Minibinder variants against a Burkholderiales HeH/LEM domain-containing protein

Target sequence, possibly one domain of the protein: MSLLIPVAKGDEYLEVHPTTLAAHRELGWRECEAREQPADDADPEGAKKATVAELREQLAAKGIEIPEGAKKADLVALLEANA

Starting binder, 72 residues: SPEEDMRLVAMPAMYSELTIRLLRRSPRRAVRLARRSRREINRIARRIGSPKARQAAQEFSILAEDVERAAN

Here is the predicted structure of the unmutated complex.
């Protein structure tokens, strides 16, 4: 994995695979200048909700962040794949 | 349906971000996630059958191959 494209959405910053750039743009991400990779926010949890919040918490504990739009079934599949 | 089309925008984006993050920590698990995600995306794309769905599946497959190469 040698080439990732820097993108930003509000205060959030990601580096994404080139083939997913169009999908990220549809989700509101825009290309930006490359940035240093400082330590990300240390808070893995914000105010979480309900059962989706439990799944997100488990993935966050494993160091995985979840983009908006993820469905509960997707989160369950991710946990199973990483168990 | 429009909901399924939107899922093929959000789902590959989500799985790609998760896979890339996991690659740093555990290359073998990242490959497993990439392969599983590719299978699921391909399954949904075949059901939808649209040009956009086929493109999304192809784009994710390219990412999965890059993850496999990076893990070796």
């Amino acid at each position: 994995m040698s080439l990732l494209i820097p993108v930003a959405k509000g205060d959030e910053y990601l580096e994404v695979h080139p083939t997913t750039l169009a999908a990220h743009r549809e989700l509101g991400w825009r290309e930006c200048e490359a940035r240093e990779q400082p330590a990300d926010d240390a808070d893995p949890e914000g105010a979480k909700k309900a059962t989706v919040a439990e799944l997100r918490e488990q993935l966050a504990a494993k160091g995985i962040e979840i983009p908006e739009g993820a469905k509960k079934a997707d989160l369950v599949a991710l946990l199973e794949a990483n168990a | 349906s429009p909901e399924e089309d939107m899922r093929l925008v959000a789902m590959p984006a989500m799985y790609s971000e998760l896979t890339i993050r996991l690659l740093r920590r555990s290359p073998r698990r990242a490959v497993r996630l990439a392969r599983r995600s590719r299978r699921e995306i391909n399954r949904i794309a075949r059901r939808i059958g649209s040009p956009k769905a086929r493109q999304a599946a192809q784009e994710f497959s390219i990412l999965a191959e890059d993850v496999e190469r990076a893990a070796n």

The site centres on the target's helix from Thr19 to Leu27, the strand and loop just before it, and the N-terminus. Binder helix 1 sets Val9 and Ala13 against that helix and Ile20 against target Leu4, while helix 3 meets target Met1, His17, Thr19 and Glu26. All structures and outcomes here are computed, not measured. Each step mutates the current lead, the best design so far.

Step 1 is mutant A10Y with M14V; predicted binding is diminished. Binder Ala10 grazes target Leu27, and Met14 rests against target Pro67. The variant cannot be placed reliably, so crowding by tyrosine and lost methionine packing are both possible.

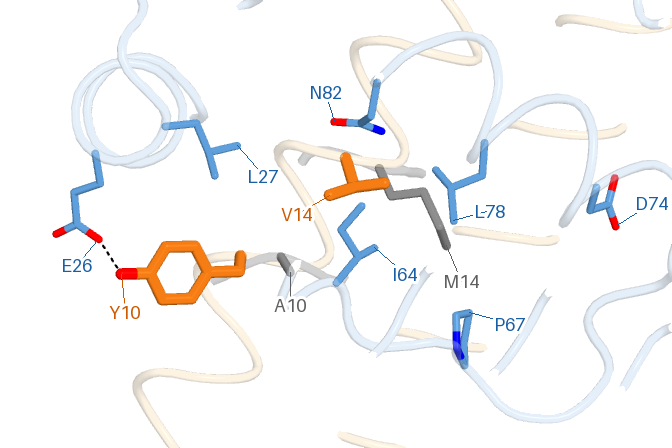
M14V and A10Y, with old side chains gray, new ones orange, and target residues, including Leu27 and Pro67, blue. These views use one predicted model apiece and draw its polar contacts as dashes; some don't hold up in repeat predictions, and the text doesn't count them.

In step 2 the binder is altered by L63F, and its predicted grip tightens. Both side chains lie against target His17, but an aromatic ring probably fits the flat imidazole better. Binder Asp66 also gains a hydrogen bond to the backbone of target Ser2. This becomes the current lead.

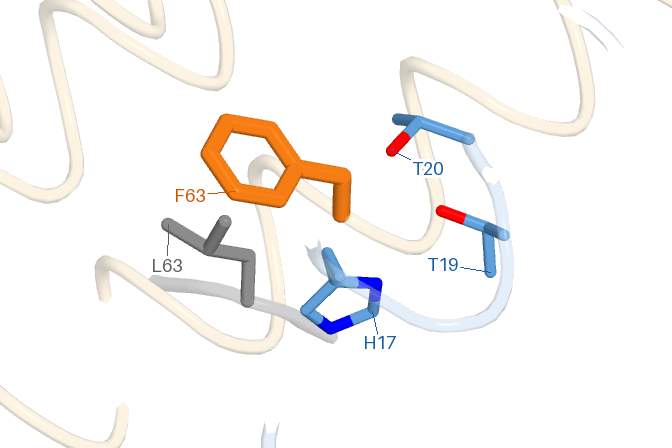
L63F beside target His17, Thr19 and Thr20.

After E17Q and E40M in step 3, the binder is predicted to hold on more tightly than the current lead, and both mutations are kept. Binder Gln17 retains target Leu14, adds Val16, and trades glutamate's hydrogen bond to target His24 for one to the Glu15 backbone. An amide, able to donate as well as accept, may suit this strand edge. Binder Met40 has no lasting contact where glutamate brushed target Glu68, but the pose shifts and neither mutation is tested alone.

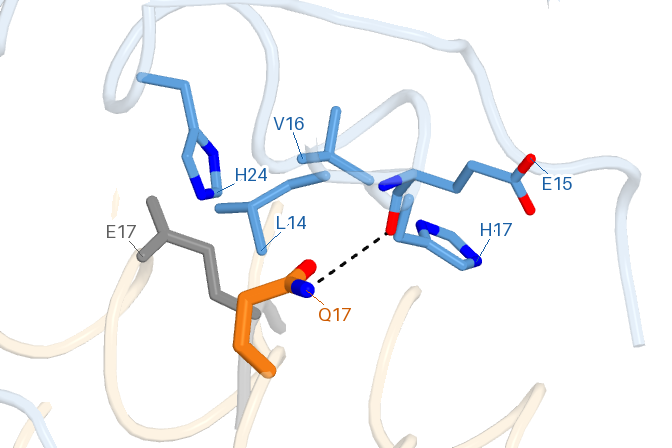
E17Q with target Leu14, Glu15, Val16 and His24.

Step 4 puts A10I, Y15K and L22F on the binder: predicted binding is far down against the current lead. Beforehand, binder Ala10 and Tyr15 only skim target Leu27 and Ile66, and binder Leu22 has no stable partner. These contacts do not explain the drop, and no dependable complex emerges.

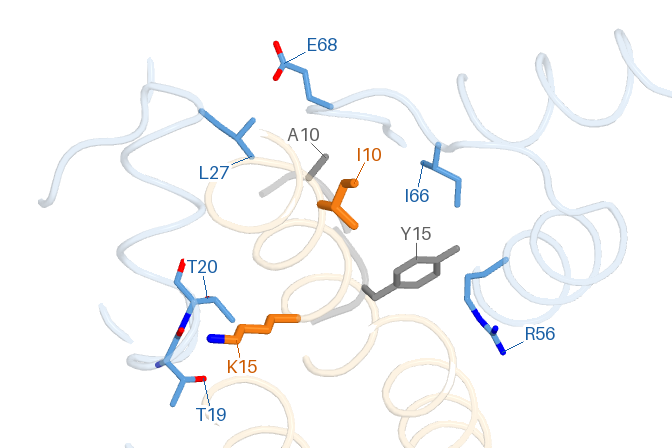
Y15K and A10I laid onto the earlier pose, near target Leu27 and Ile66.

Step 5 is mutant V9F with I20F; predicted binding is greatly diminished. Binder Val9 nestles among target Ala23, Glu26 and Leu27, and binder Ile20 meets target Leu4. Either spot may be too tight for a ring, though the variant's placement is uncertain.

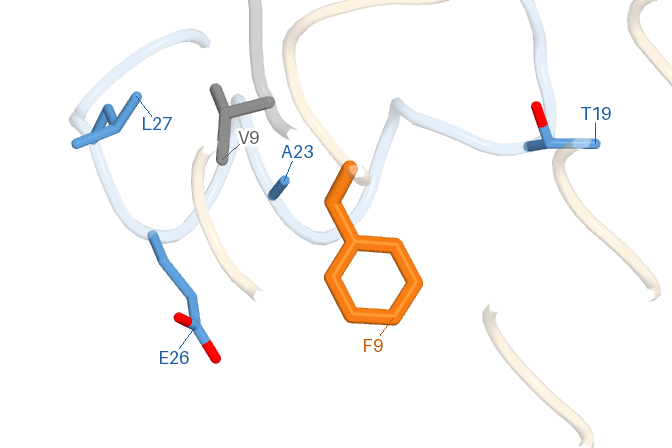
V9F with target Ala23, Glu26 and Leu27.

Step 6 alters the binder by R7N and F63S, and its modelled grip loosens sharply, leaving no trustworthy pose. Binder Arg7 hardly reaches target Glu65, so removing the ring that covers target His17 is the likelier cause.

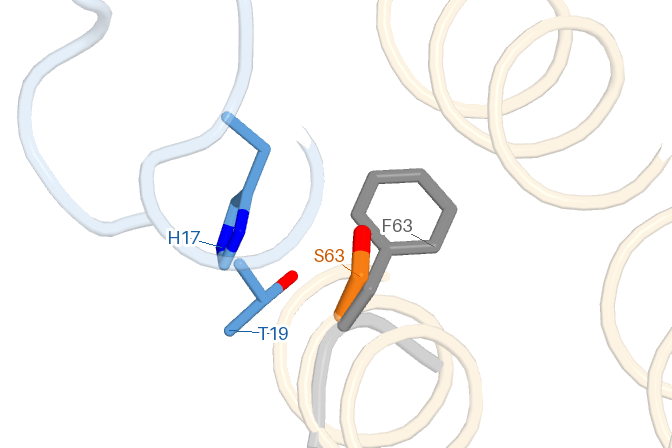
F63S laid onto the earlier pose, by target His17 and Thr19.

After R25S in step 7, the binder is expected to hold on about as tightly as the current lead, which stays. The pose moves, but neither side chain at this helix 1 position engages the target steadily.

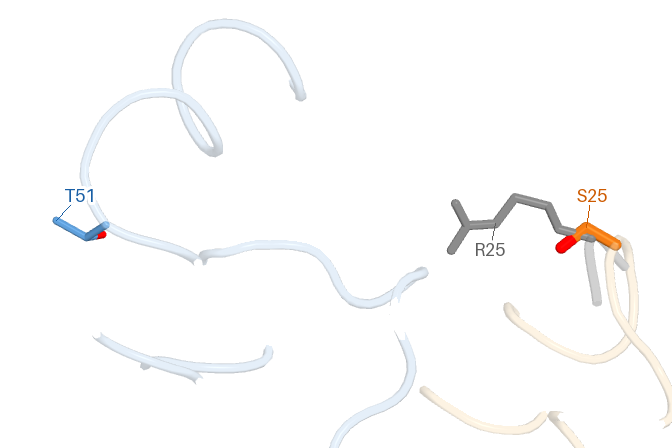
R25S with target Thr51.

Step 8 puts P12V, E59D and I62L on the binder: predicted binding is up, and all three carry forward. Binder Val12 settles against target Ala23, whereas proline only grazed Thr20, and removing proline may also steady helix 1. Binder Asp59 loses glutamate's backbone hydrogen bond with target Thr19, while binder Leu62 keeps isoleucine's contact there. In the shifted pose, binder Met6, Phe63 and Asp66 pick up packing with target Glu26, Thr20 and His17, respectively. No single mutation can take the credit.

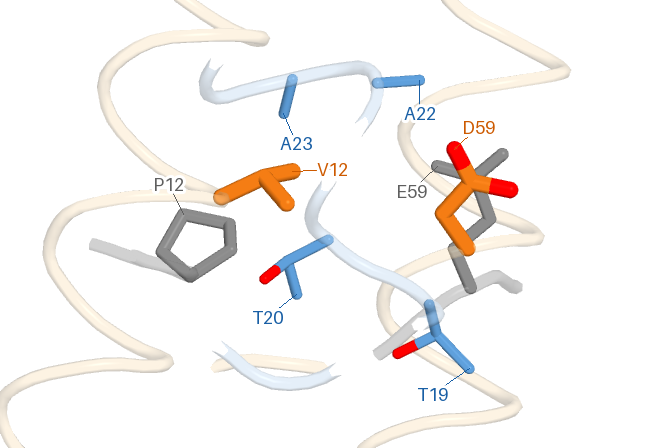
P12V and E59D with target Thr19, Thr20, Ala22 and Ala23.

Step 9 is mutant F63R with D66N; computed binding is greatly diminished, and the pose is unresolved. In the current lead, Phe63 covers target His17 and Thr20, and binder Asp66 hydrogen-bonds to target Ser2 and His17. Losing the ring and making this patch more positive plausibly disrupts that arrangement.

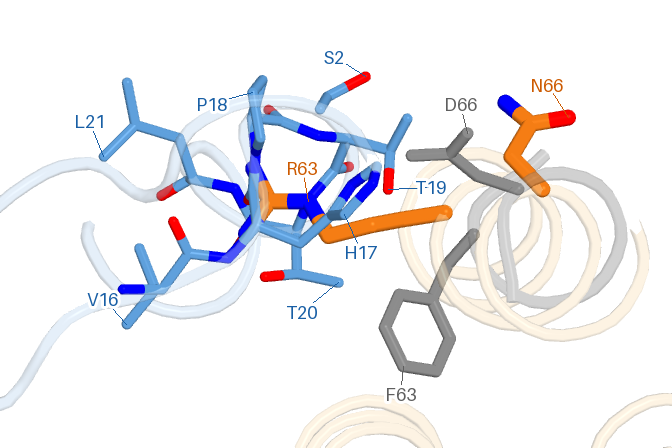
D66N and F63R laid onto the earlier pose, near target Ser2, His17 and Thr20.

In step 10 the binder is altered by L23P and R24V, and its predicted grip loosens. Binder Leu23 leans on target Met1, and Arg24 brushes target Asp41. The pose shifts and neither replacement holds a contact; proline may also distort helix 1.

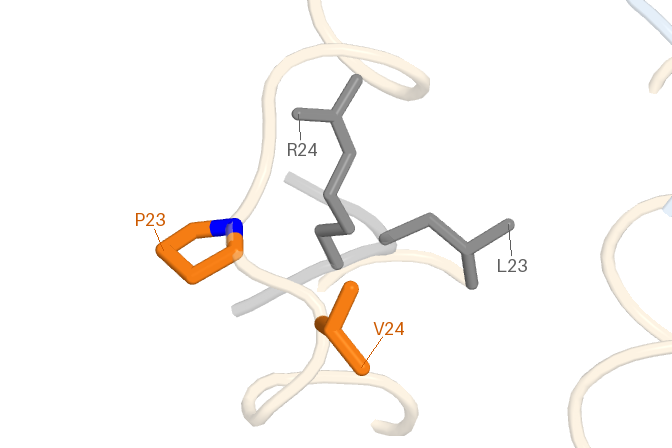
R24V and L23P, the old binder laid onto the new pose, with no target residue close enough to draw.

After Q17M, R25K and L62F in step 11, the binder is predicted to hold on far more loosely than the current lead. Binder Met17 lies along the target's strand and His24 but cannot make glutamine's hydrogen bond to the target Glu15 backbone. Binder Phe62 still meets target Thr19, and Lys25 loses faint contact with target Asp43 and Pro44. The missing bond or the bulkier ring may outweigh the packing gained in the shifted pose.

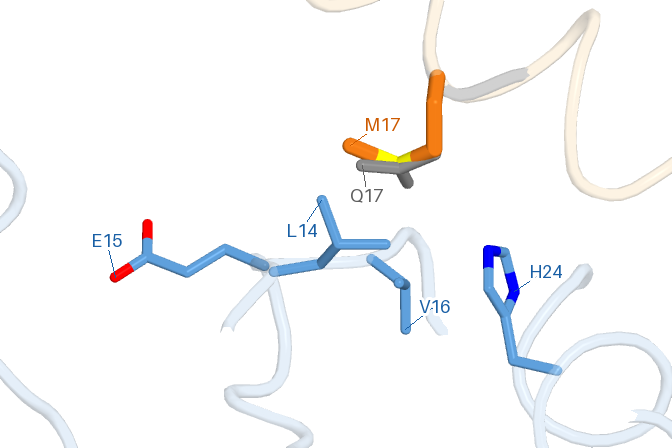
Q17M with target Leu14, Glu15, Val16 and His24, the old binder laid onto the new pose.

Step 12 puts M6Y and S16Y on the binder: predicted binding is far down, with no reliable placement. Binder Met6 rests on target Glu26, and Ser16 sits at the fringe of target Thr20 and His24, where a tyrosine may lack room.

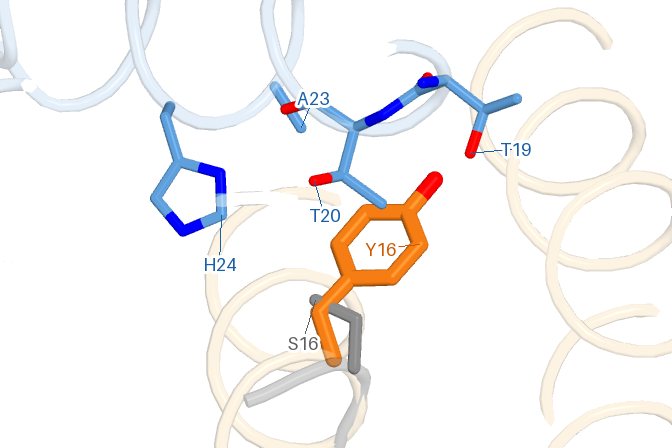
S16Y laid onto the earlier pose, near target Thr20 and His24.

Step 13 is mutant R24N with D66L; predicted binding is greatly diminished. Binder Leu66 only skims target His17 and Thr19, and aspartate's hydrogen bonds to target Ser2 and His17 are gone. The pose shifts, parting binder Ala70 from target Met1. Binder Arg24 had little contact to lose, so the missing polar bonds are the likelier cause.

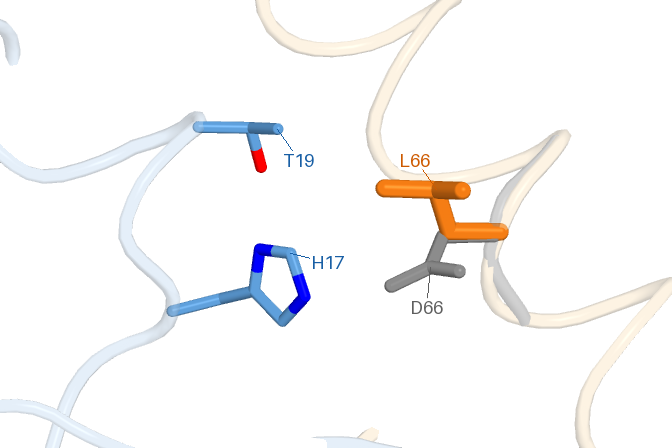
D66L with target His17 and Thr19, the old binder laid onto the new pose.

Step 14 alters the binder by V12F alone, and its modelled grip loosens sharply. The ring reaches target Thr20 as well as Ala23, but the pose shifts and binder Val9 loses target Glu26. The extra bulk probably pries the helices out of their close fit.

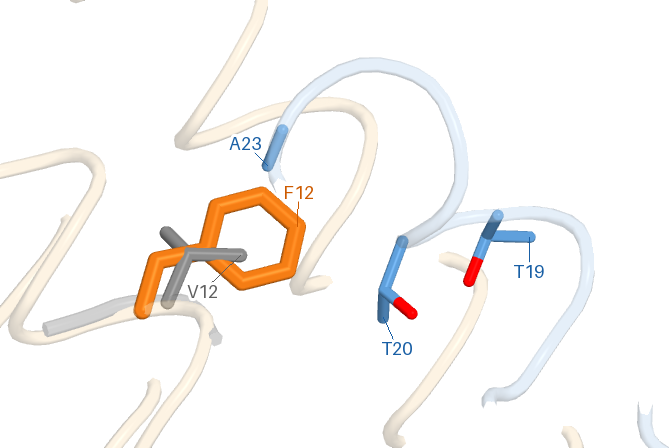
V12F with target Thr19, Thr20 and Ala23, the old binder laid onto the new pose.

After I20L, L62S and F63Q in step 15, the binder is expected to hold on far more loosely than the current lead. The original side chains meet target Leu4, Thr19, and His17 with Thr20, respectively. No clear pose results, but polar replacements on helix 3 likely remove useful nonpolar packing.

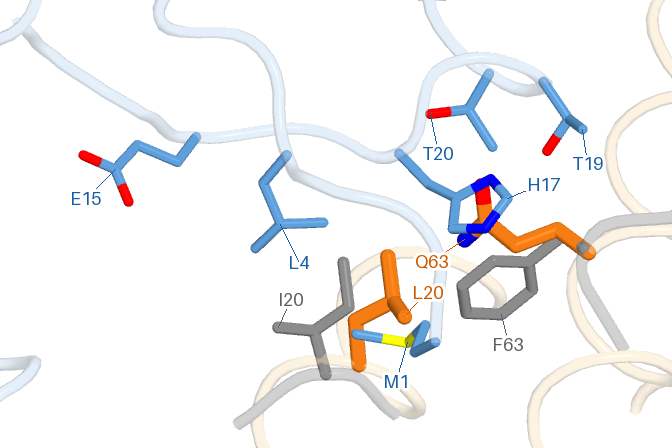
F63Q and I20L laid onto the earlier pose, near target Leu4, His17 and Thr20.

Step 16 puts M6L, R24P and F63V on the binder: predicted binding is far down, and the placement is uncertain. Valine is nonpolar but may be too short to span target His17 and Thr20. Proline in helix 1, or disturbing binder Met6 at target Glu26, could also contribute.

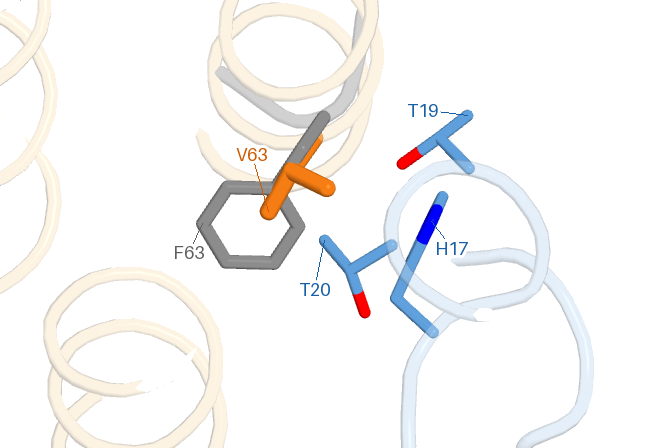
F63V laid onto the earlier pose, by target His17, Thr19 and Thr20.

Step 17 is mutant D59N; predicted binding is roughly preserved, and the current lead stays. Either side chain only brushes target Thr19 and Ala22, so the charge seems to matter little. As the pose shifts, binder Lys52 gains packing with target Glu26, and binder Val12 leaves target Ala23.

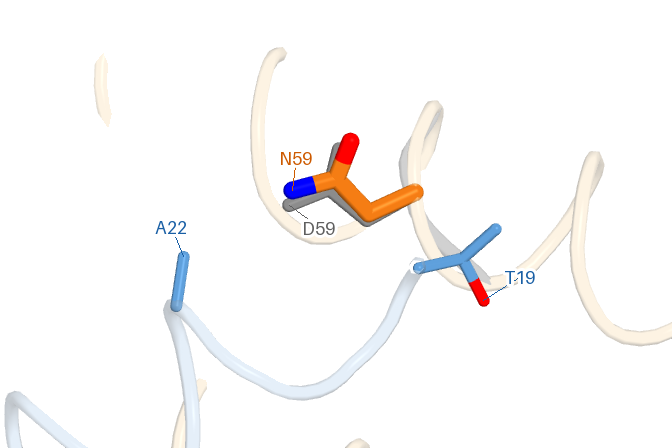
D59N with target Thr19 and Ala22, the old binder laid onto the new pose.

In step 18 the binder is altered by D66E and A70K, and its predicted grip loosens. Binder Lys70 meets target Met1 as alanine did. Binder Glu66 still touches target His17 in the shifted pose but hydrogen-bonds to neither it nor Ser2, suggesting that length matters here even when charge is kept.

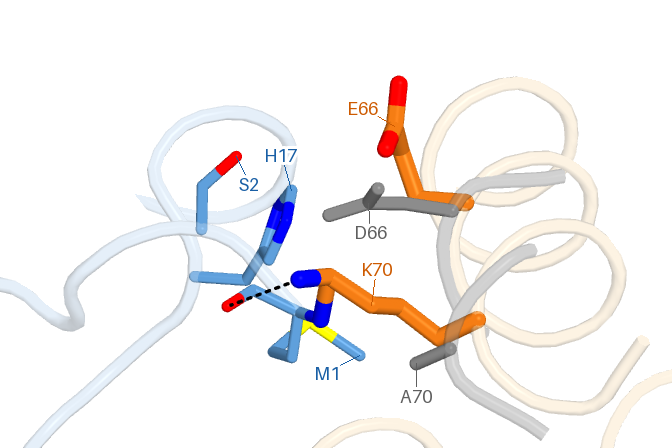
D66E and A70K with target Met1, Ser2 and His17.

After A10K in step 19, the binder is predicted to hold on about as tightly as the current lead, so the mutation is not kept. The pose shifts and lysine lies against target Leu27, which alanine only grazed, without evident benefit.

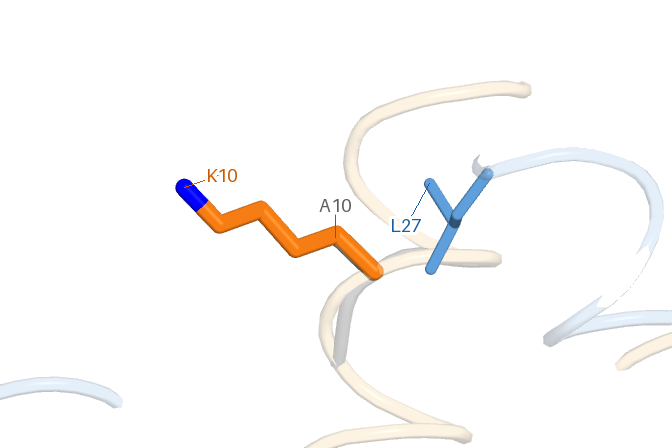
A10K with target Leu27, the old binder laid onto the new pose.

The best design comes from step 8 and carries P12V, E17Q, E40M, E59D, I62L and L63F. Its predicted binding is far better than that of the start.

Final sequence: SPEEDMRLVAMVAMYSQLTIRLLRRSPRRAVRLARRSRRMINRIARRIGSPKARQAAQDFSLFAEDVERAAN

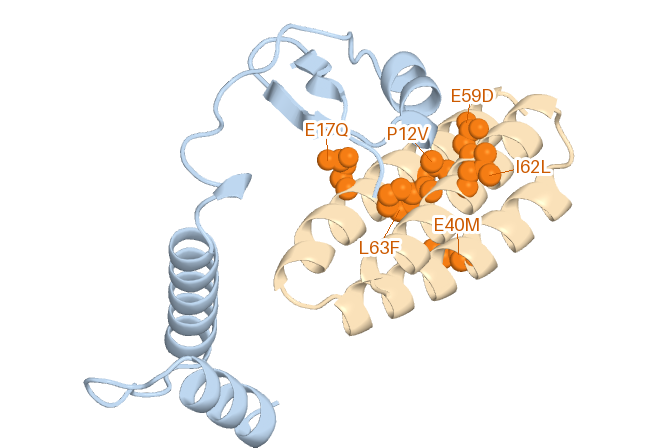
The final complex, target pale blue and binder pale orange, with side chains that differ from the start as orange spheres.

On binder helix 3, the predictions favor phenylalanine at 63 against target His17 and Thr20, and a short aspartate at 66 to hydrogen-bond with target Ser2 and His17. Binder Leu62 covers target Thr19, and binder Lys52 forms a salt bridge with target Glu26. On helix 1, they favor compact nonpolar residues at 9, 12 and 13 against the target's helix, and glutamine at 17 to bond with the strand backbone. Binder Met6 meets target Glu26, while binder Ile20, Leu23 and Ala70 give nonpolar cover to the target's N-terminus.

Binder positions 10, 25 and 59 tolerate the single mutations tried. The predictions disfavor a ring at 12 and, on evidence from combined mutations only, aromatic bulk elsewhere on the contact face of helix 1, proline late in that helix, small or polar residues at 63, and replacing Asp66.